# Side-chain swaps in a minibinder against a Photobacterium antirestriction protein

The target is an antirestriction protein from Photobacterium.

Target sequence: MITELIVPENERCTFYPSISPRFIHIEAYCYHLASKYVDGYNGGYWEFVELHKDSSSGVVGRYASLVTNGTVRLVNPMNYSDVTLSSSAAGIALFMMLYSDYANILHKSKPDECEYFSKLYFQLKDYACEHHESDKIFAFLD

Starting minibinder: GKEPKLFHVYKYGDHLVVLFRNDEEVKIYFKGEDKPYIVPRKEGESDLELYARLSDKSLELLNR

Predicted starting complex, target first:
């Protein structure tokens, strides 16, 4: 069973560094994806989420979700998708795209980093497949 | 120009990484060092583009 843990306020500065030593670019890239795909994006507060398995101390996934009063609308002109999701599902979708984009960018020059970001992508994909909004998440990513 | 303003604080392992920026440059203090790494912004360059140029160098500095 996988559970979500919200990163406490006093530990937020560790979230992106825990993903990769490229954390400065990764955080900026998250905002870039939000500007591109979140309808009406104008900044905001992001919750940082860790995924944990029962009785394990290991983190099995990380994503950030944009906190809103309701839902997040993701519009992807490249595949003509237009989905309205919970903040959590939108965050999962955006971070799956982020990890996939990093794997593709680093494929030739840094194959070990490509493999690492692919692992992060598939960790979230496994969680997304069991998510009650999975159809919308995968419509955005398709 | 104007002095860069504090933008972000990160914690990488036991070390703080402190990022300052303005329209002219990004200034980064690694591992509590008193001398920053300074990256001048190219004309019209976004933060994302600047951080992409910086990405391999920051990885080197974090690993030394």
């Amino acid at each position: 069973m996988i559970t979500e843990l919200i990163v406490p306020e006093n530990e937020r500065c560790t979230f992106y560094p825990s993903i990769s030593p490229r954390f400065i670019h990764i955080e900026a890239y998250c905002y870039h994806l939000a500007s591109k795909y979140v309808d009406g994006y104008n900044g905001g507060y992001w919750e940082f989420v860790e995924l944990h398995k029962d009785s394990s101390s290991g983190v099995v996934g990380r994503y950030a979700s944009l906190v809103t009063n309701g839902t997040v609308r993701l519009v992807n002109p490249m595949n003509y998708s237009d989905v309205t999701l919970s903040s959590s599902a939108a965050g999962i979708a955006l971070f799956m795209m982020l990890y996939s984009d990093y794997a593709n960018i680093l494929h030739k020059s840094k194959p070990d980093e490509c493999e690492y970001f692919s692992k992060l992508y598939f960790q979230l994909k496994d969680y997304a497949c069991e998510h009650h909004e999975s159809d919308k998440i995968f419509a955005f990513l398709d | 120009g104007k002095e860069p303003k504090l933008f972000h604080v990160y914690k990488y392992g036991d070390h703080l990484v402190v990022l300052f920026r303005n329209d002219e440059e990004v200034k980064i203090y690694f591992k509590g060092e008193d001398k920053p790494y300074i990256v001048p912004r190219k004309e019209g360059e976004s933060d994302l583009e600047l951080y992409a140029r910086l990405s391999d160098k920051s990885l080197e500095l974090l690993n030394r």

Nothing here is measured in the laboratory: all structures and changes in binding are computed predictions.

## Trial 1: L59I

Problem. Leu59, on the binder's helix, rests against target loop residues Pro21 and Arg22. What does isoleucine do there?

Solution. Predicted affinity rises, and L59I is carried forward. Ile59 meets the same partners, so the contacts leave the gain unexplained. Branching nearer the backbone may fit this loop better.

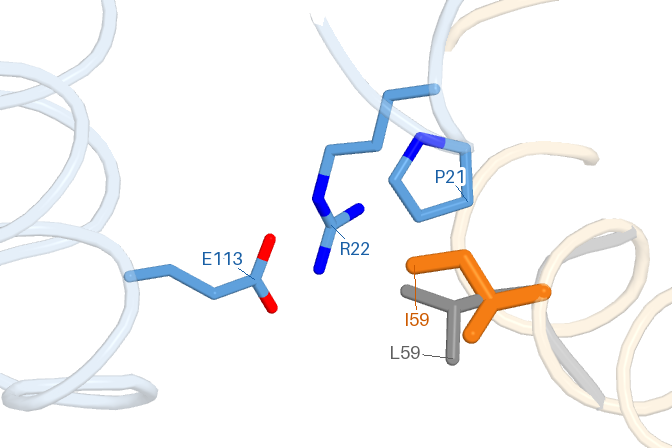
L59I beside target Pro21, Arg22 and Glu113, with the old side chain gray, the new one orange and target residues blue. Each close-up shows one of several predicted models, with close polar atoms joined by dashes; the text goes by what most predictions agree on, which may be fewer bonds.

## Trial 2: L62Y

Problem. Farther along the helix, binder Leu62 touches target Pro21 and Phe23. How does tyrosine compare?

Solution. Predicted binding is much weaker, so leucine stays. Tyr62 keeps both partners, but binder Ala52 loses target His25. The bulky, hydroxyl-tipped ring may shift the helix.

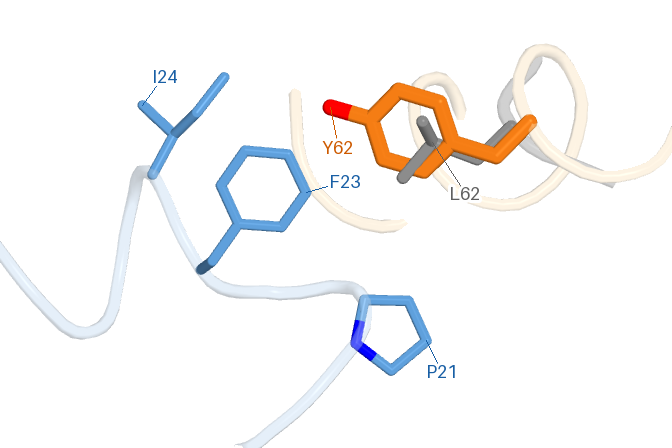
L62Y with target Pro21, Phe23 and Ile24.

## Trial 3: L48K

Problem. Leu48, on the binder's helix, lies against the target's helical His25, Ala28, Tyr29 and His32. What follows a swap to lysine?

Solution. The calculation strongly disfavors it, and it is dropped. Lys48 only grazes His25. Binder Tyr51 also loses target Ile24 and His25, and binder Val17 loses target Phe23. Burying a charge in this patch is probably costly enough to disturb the wider interface.

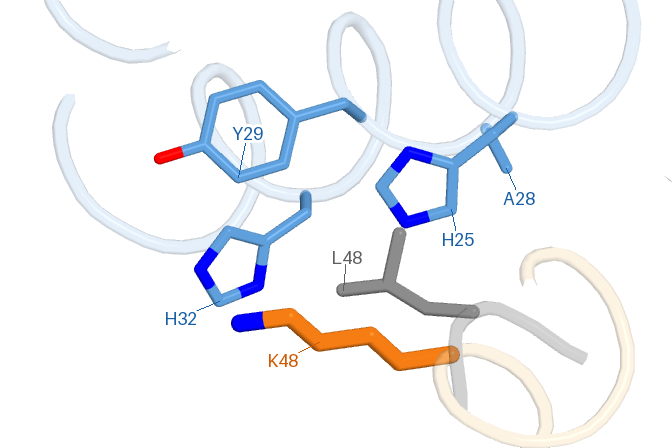
L48K with target His25, Ala28, Tyr29 and His32.

## Trial 4: A52L

Problem. Ala52, on the binder's helix, touches target His25. What happens with leucine?

Solution. Predicted affinity falls sharply, and alanine remains. The variant cannot be placed reliably on the target, so its contacts are unknown. Plausibly, the helices approach too closely here to admit leucine.

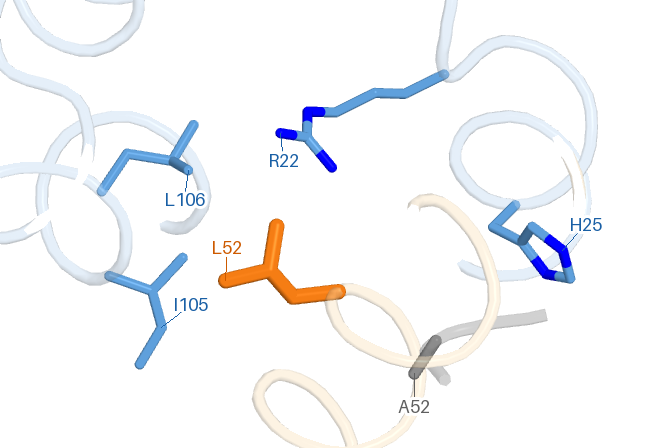
A52L with target Arg22, His25, Ile105 and Leu106.

## Trial 5: Y10V/A52S

Problem. Tyr10, on the binder's first strand, touches target Pro17, Phe23 and Ile24 and hydrogen-bonds to Glu27. Binder Ala52 meets target His25. How do valine at 10 and serine at 52 fare together?

Solution. The pair is heavily disfavored by the calculation and is set aside. No dependable binding arrangement emerges. Removing the ring, adding a hydroxyl at 52, or both could be responsible.

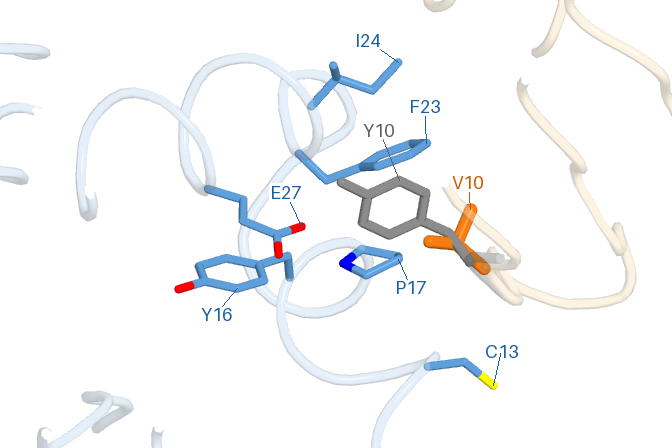
Y10V with target Cys13, Tyr16, Pro17, Phe23, Ile24 and Glu27.

## Trial 6: V17A

Problem. Val17, on the binder's second strand, contacts target Phe23. What does alanine change?

Solution. Predicted binding becomes far weaker, so valine is kept. Ala17 still reaches Phe23, while binder Leu54 gains target Ile24 and binder Ala52 loses target His25. The smaller side chain may leave a hollow that alters how the binder's helix sits on its sheet.

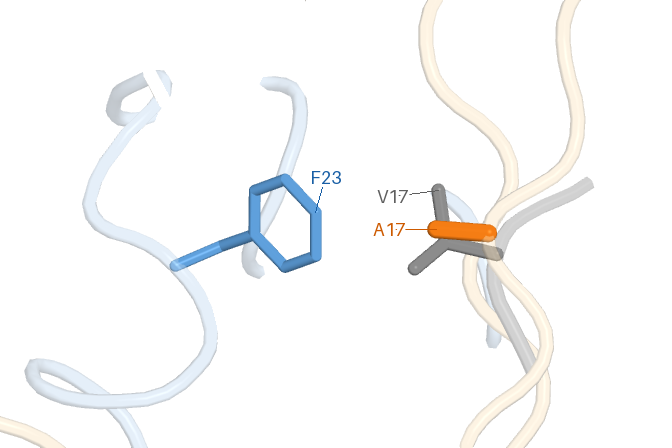
V17A with target Phe23.

## Trial 7: K11L

Problem. Lys11, on the binder's first strand, touches target Cys13 and Thr14 and shares a backbone-to-backbone hydrogen bond with Cys13. How does leucine fare?

Solution. There is a steep fall in predicted affinity, and Lys11 stays. With no trustworthy model of this complex, contacts cannot supply a reason. Leucine has the same backbone groups, so the cause presumably lies in how its side chain is accommodated.

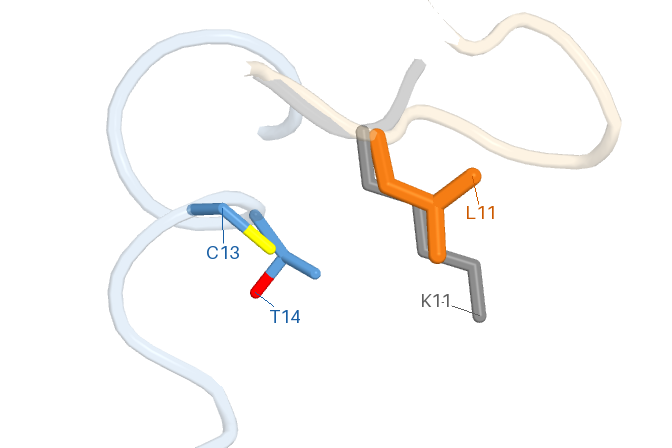
K11L, laid onto the earlier design's pose, with target Cys13 and Thr14.

## Trial 8: Y51L/A52E

Problem. On the binder's helix, Tyr51 covers target Ile24, His25 and Ala28, and its neighbor Ala52 touches His25 too. What comes of leucine at 51 with glutamate at 52?

Solution. Predicted binding is weaker, and neither swap is kept. Leu51 retains only Ile24, Glu52 just brushes His25, and binder Ile28 now reaches target Ile24. Thinner coverage of the target helix is a likely cause, though the two swaps' effects cannot be separated.

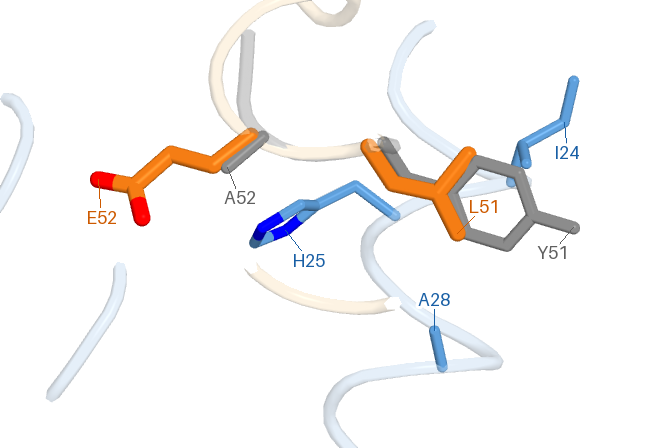
Y51L/A52E with target Ile24, His25 and Ala28.

## Trial 9: D56E/L62Y

Problem. On the helix, binder Asp56 forms a salt bridge with target Arg22, and binder Leu62 touches target Pro21 and Phe23. What if they become glutamate and tyrosine?

Solution. The calculation disfavors the pair by a wide margin, and it is discarded. Glu56 bridges to target Arg22 and Lys110, while Tyr62 keeps only Phe23. Binder Leu54 and Ser55 gain packing against target Ile24 and Arg22 respectively, and binder Ala52 loses target His25. Since L62Y alone is strongly disfavored, tyrosine probably suffices to explain this result.

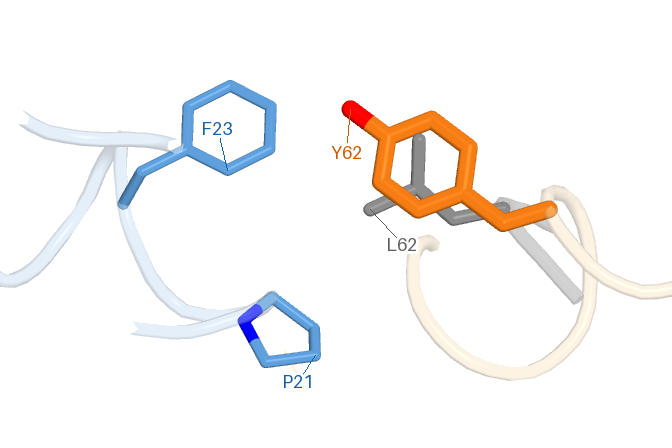
L62Y with target Pro21 and Phe23.

## Trial 10: H8R/S58V

Problem. His8, on the binder's first strand, touches and hydrogen-bonds to target Glu27. Ser58, on the binder's helix, skims target Pro21. How do arginine at 8 and valine at 58 compare?

Solution. Predicted affinity rises, and both swaps join the best design so far. Arg8 forms a salt bridge with Glu27, and Val58 settles against target Phe23 and Ile24. Meanwhile, binder Asp56 loses its salt bridge and binder Leu62 its packing. Charge pairing, added nonpolar contact, or both may account for the gain.

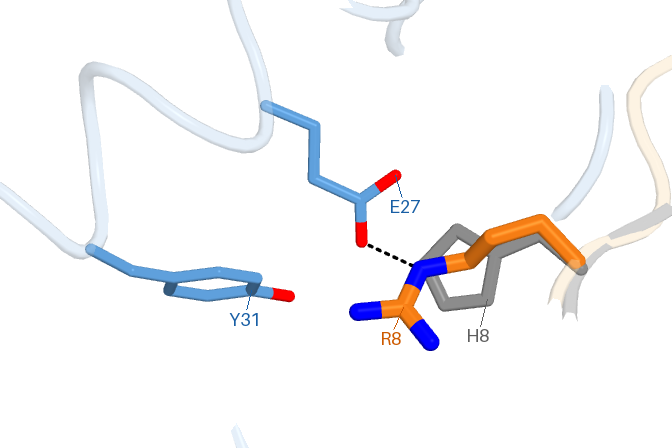
H8R with target Glu27 and Tyr31.

## Trial 11: Y10A

Problem. Binder Tyr10 still contacts target Pro17, Phe23, Ile24 and Glu27. What is the effect of alanine?

Solution. Predicted affinity is about unchanged, and tyrosine is retained. Ala10 touches only Phe23. Binder Asp56 regains its bridge to target Arg22, while binder Ala52 loses target His25. The ring appears dispensable in this design, perhaps because the restored bridge compensates.

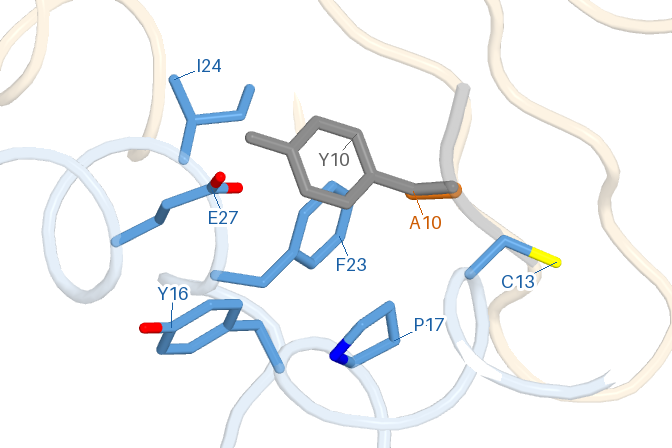
Y10A with target Cys13, Tyr16, Pro17, Phe23, Ile24 and Glu27.

## Trial 12: L48H

Problem. Binder Leu48 sits among target His25, Ala28, Tyr29 and His32. What does histidine do here?

Solution. The calculation has no clear preference, so leucine stays. His48 keeps only His32. Binder Tyr51 and Ala52 lose target Ile24 and His25 respectively, while binder Leu62 regains target Phe23. Being largely uncharged, histidine may be easier to accommodate than lysine, though lysine's result comes from an earlier design.

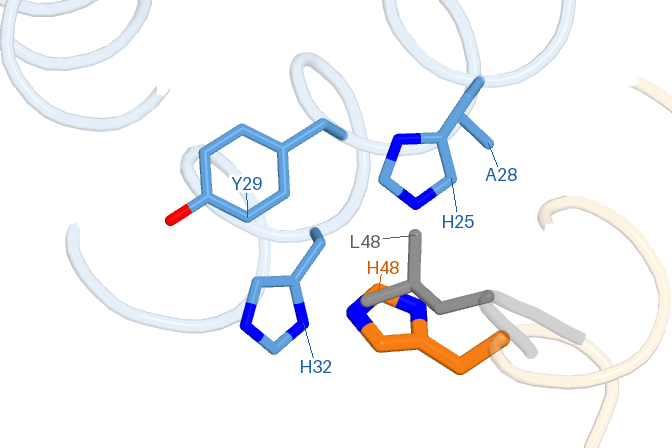
L48H with target His25, Ala28, Tyr29 and His32.

## Trial 13: Y10V

Problem. Binder Tyr10 spans target Pro17, Phe23, Ile24 and Glu27. How does valine fare as a lone swap?

Solution. Predicted binding is weaker, and the swap is left behind. Val10 touches Pro17 and Phe23. Binder Phe7 and Arg8 pick up target Ile24, and Arg8 gains the Phe23 contact that binder Val58 loses. Binder Lys11 loses target Thr14 and its backbone bond to Cys13. Because alanine is tolerated, the likelier cause is valine's branched shape shifting the strand, rather than the missing ring.

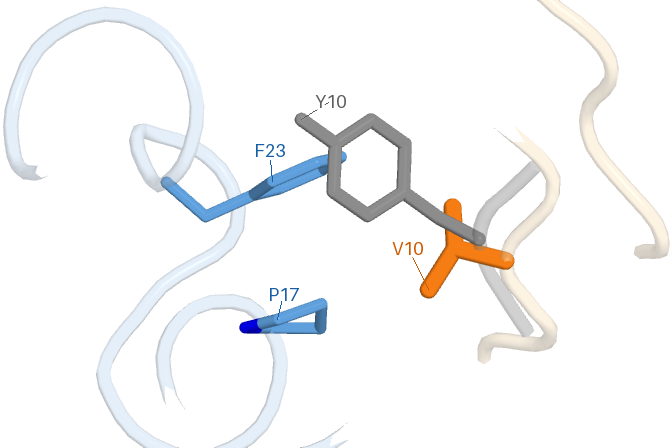
Y10V with target Pro17 and Phe23, the old binder laid onto the new pose.

## Trial 14: L54V

Problem. Leu54, on the binder's helix, now leans on target Ile24. What happens with valine?

Solution. The calculation favors L54V, which enters the best design so far. Val54 keeps Ile24, binder Ser55 reaches it too, and binder Arg8 gains a hydrogen bond to target Tyr31. A shorter side chain may let the binder sit closer.

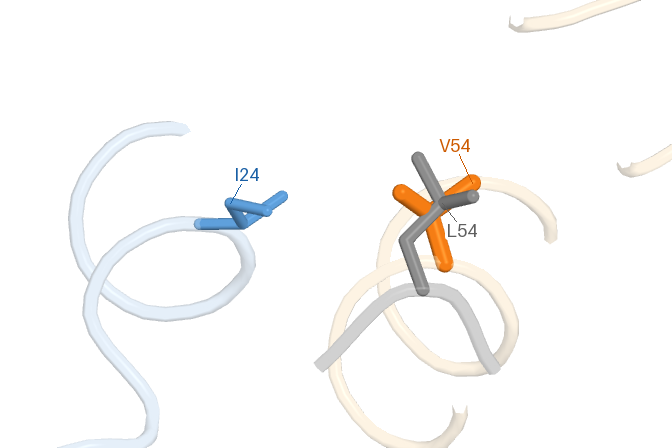
L54V with target Ile24.

## Trial 15: I59Y

Problem. Binder Ile59 contacts target Pro21 and Arg22. What does tyrosine change?

Solution. Predicted binding holds about level, and isoleucine remains. Tyr59 keeps both partners. Binder Ser55 gains hydrogen bonds to the target backbone at Arg22 and His25, while binder Leu48 loses His25. The site seems to have room for a ring without rewarding it.

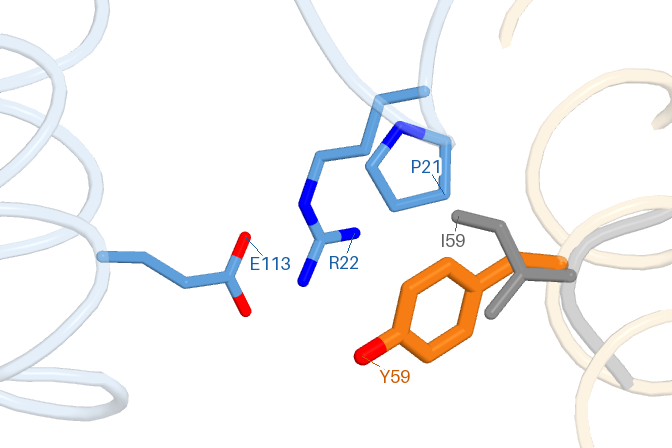
I59Y with target Pro21, Arg22 and Glu113.

## Trial 16: K11F

Problem. Binder Lys11 touches target Thr14 and pairs its backbone with that of target Cys13. How does phenylalanine compare?

Solution. Predicted affinity hardly moves, so lysine is kept. Phe11 preserves the backbone bond but loses Thr14, and binder Arg8 loses its bond to target Tyr31. The backbone pairing may matter more than the charge. Why leucine fares so differently in the earlier design remains unexplained.

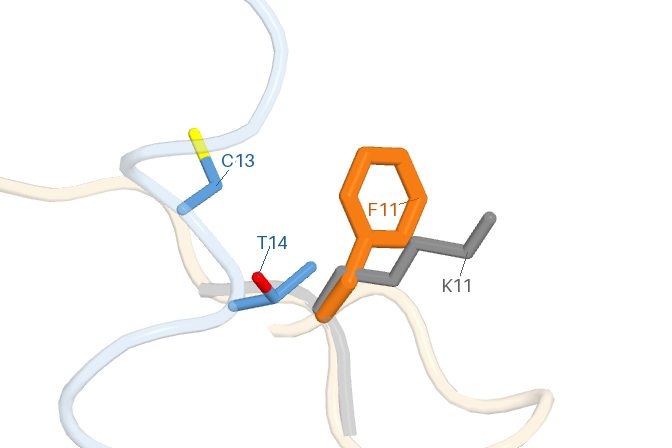
K11F with target Cys13 and Thr14.

## Trial 17: L62M

Problem. Binder Leu62 now has only glancing contact with target Phe23. What follows a swap to methionine?

Solution. Predicted binding is much the same, and leucine stays. Met62 reaches target Pro21 and Phe23, while binder Lys11 loses target Thr14. A flexible chain may adapt more readily than tyrosine's ring, but its added contacts bring no evident benefit.

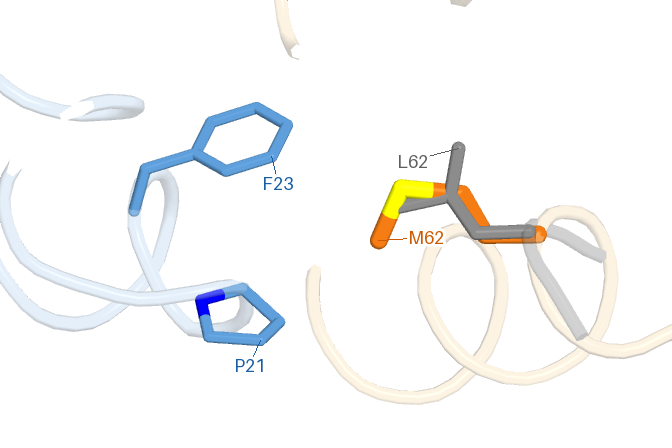
L62M with target Pro21 and Phe23.

## The best design: H8R/L54V/S58V/I59 from L59I

The best design overall carries H8R/L54V/S58V/L59I. Its predicted binding is far stronger than the starting design's, and its interface is modelled with confidence.

Final sequence: GKEPKLFRVYKYGDHLVVLFRNDEEVKIYFKGEDKPYIVPRKEGESDLELYARVSDKVIELLNR

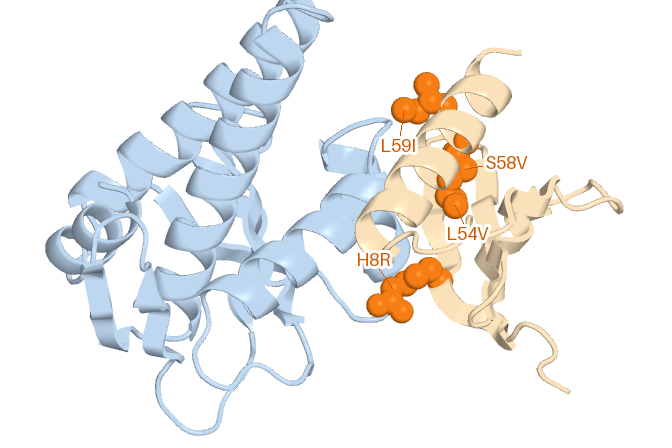
The final complex, with the target pale blue, the binder pale orange and side chains that differ from the start as orange spheres.

## What this target wants

The predictions favor a binder that covers target Pro21, Phe23 and Ile24 and the adjoining helix face with mostly nonpolar side chains. On the binder's helix, that means Leu48 and Tyr51 near target Ala28, small Ala52 and Ser55 against target His25, compact valines at 54 and 58 on target Ile24, and isoleucine or tyrosine at 59 beside the target loop.

On the binder's first strand, the favored design pairs Arg8 with target Glu27, bonds the backbone at 11 to target Cys13, and lays Tyr10 and Tyr12 over target Pro17 and Phe23. Binder Arg8 and Val58 are supported only as a pair, Tyr12 and Ser55 are never varied, and alanine can stand in at 10.

The calculation disfavors binders with lysine at 48, leucine at 11 or 52, valine at 10, alanine at 17, tyrosine at 62, or Y51L/A52E. It appears to reward side chains that let strand and helix seat together, more than those that simply add contacts.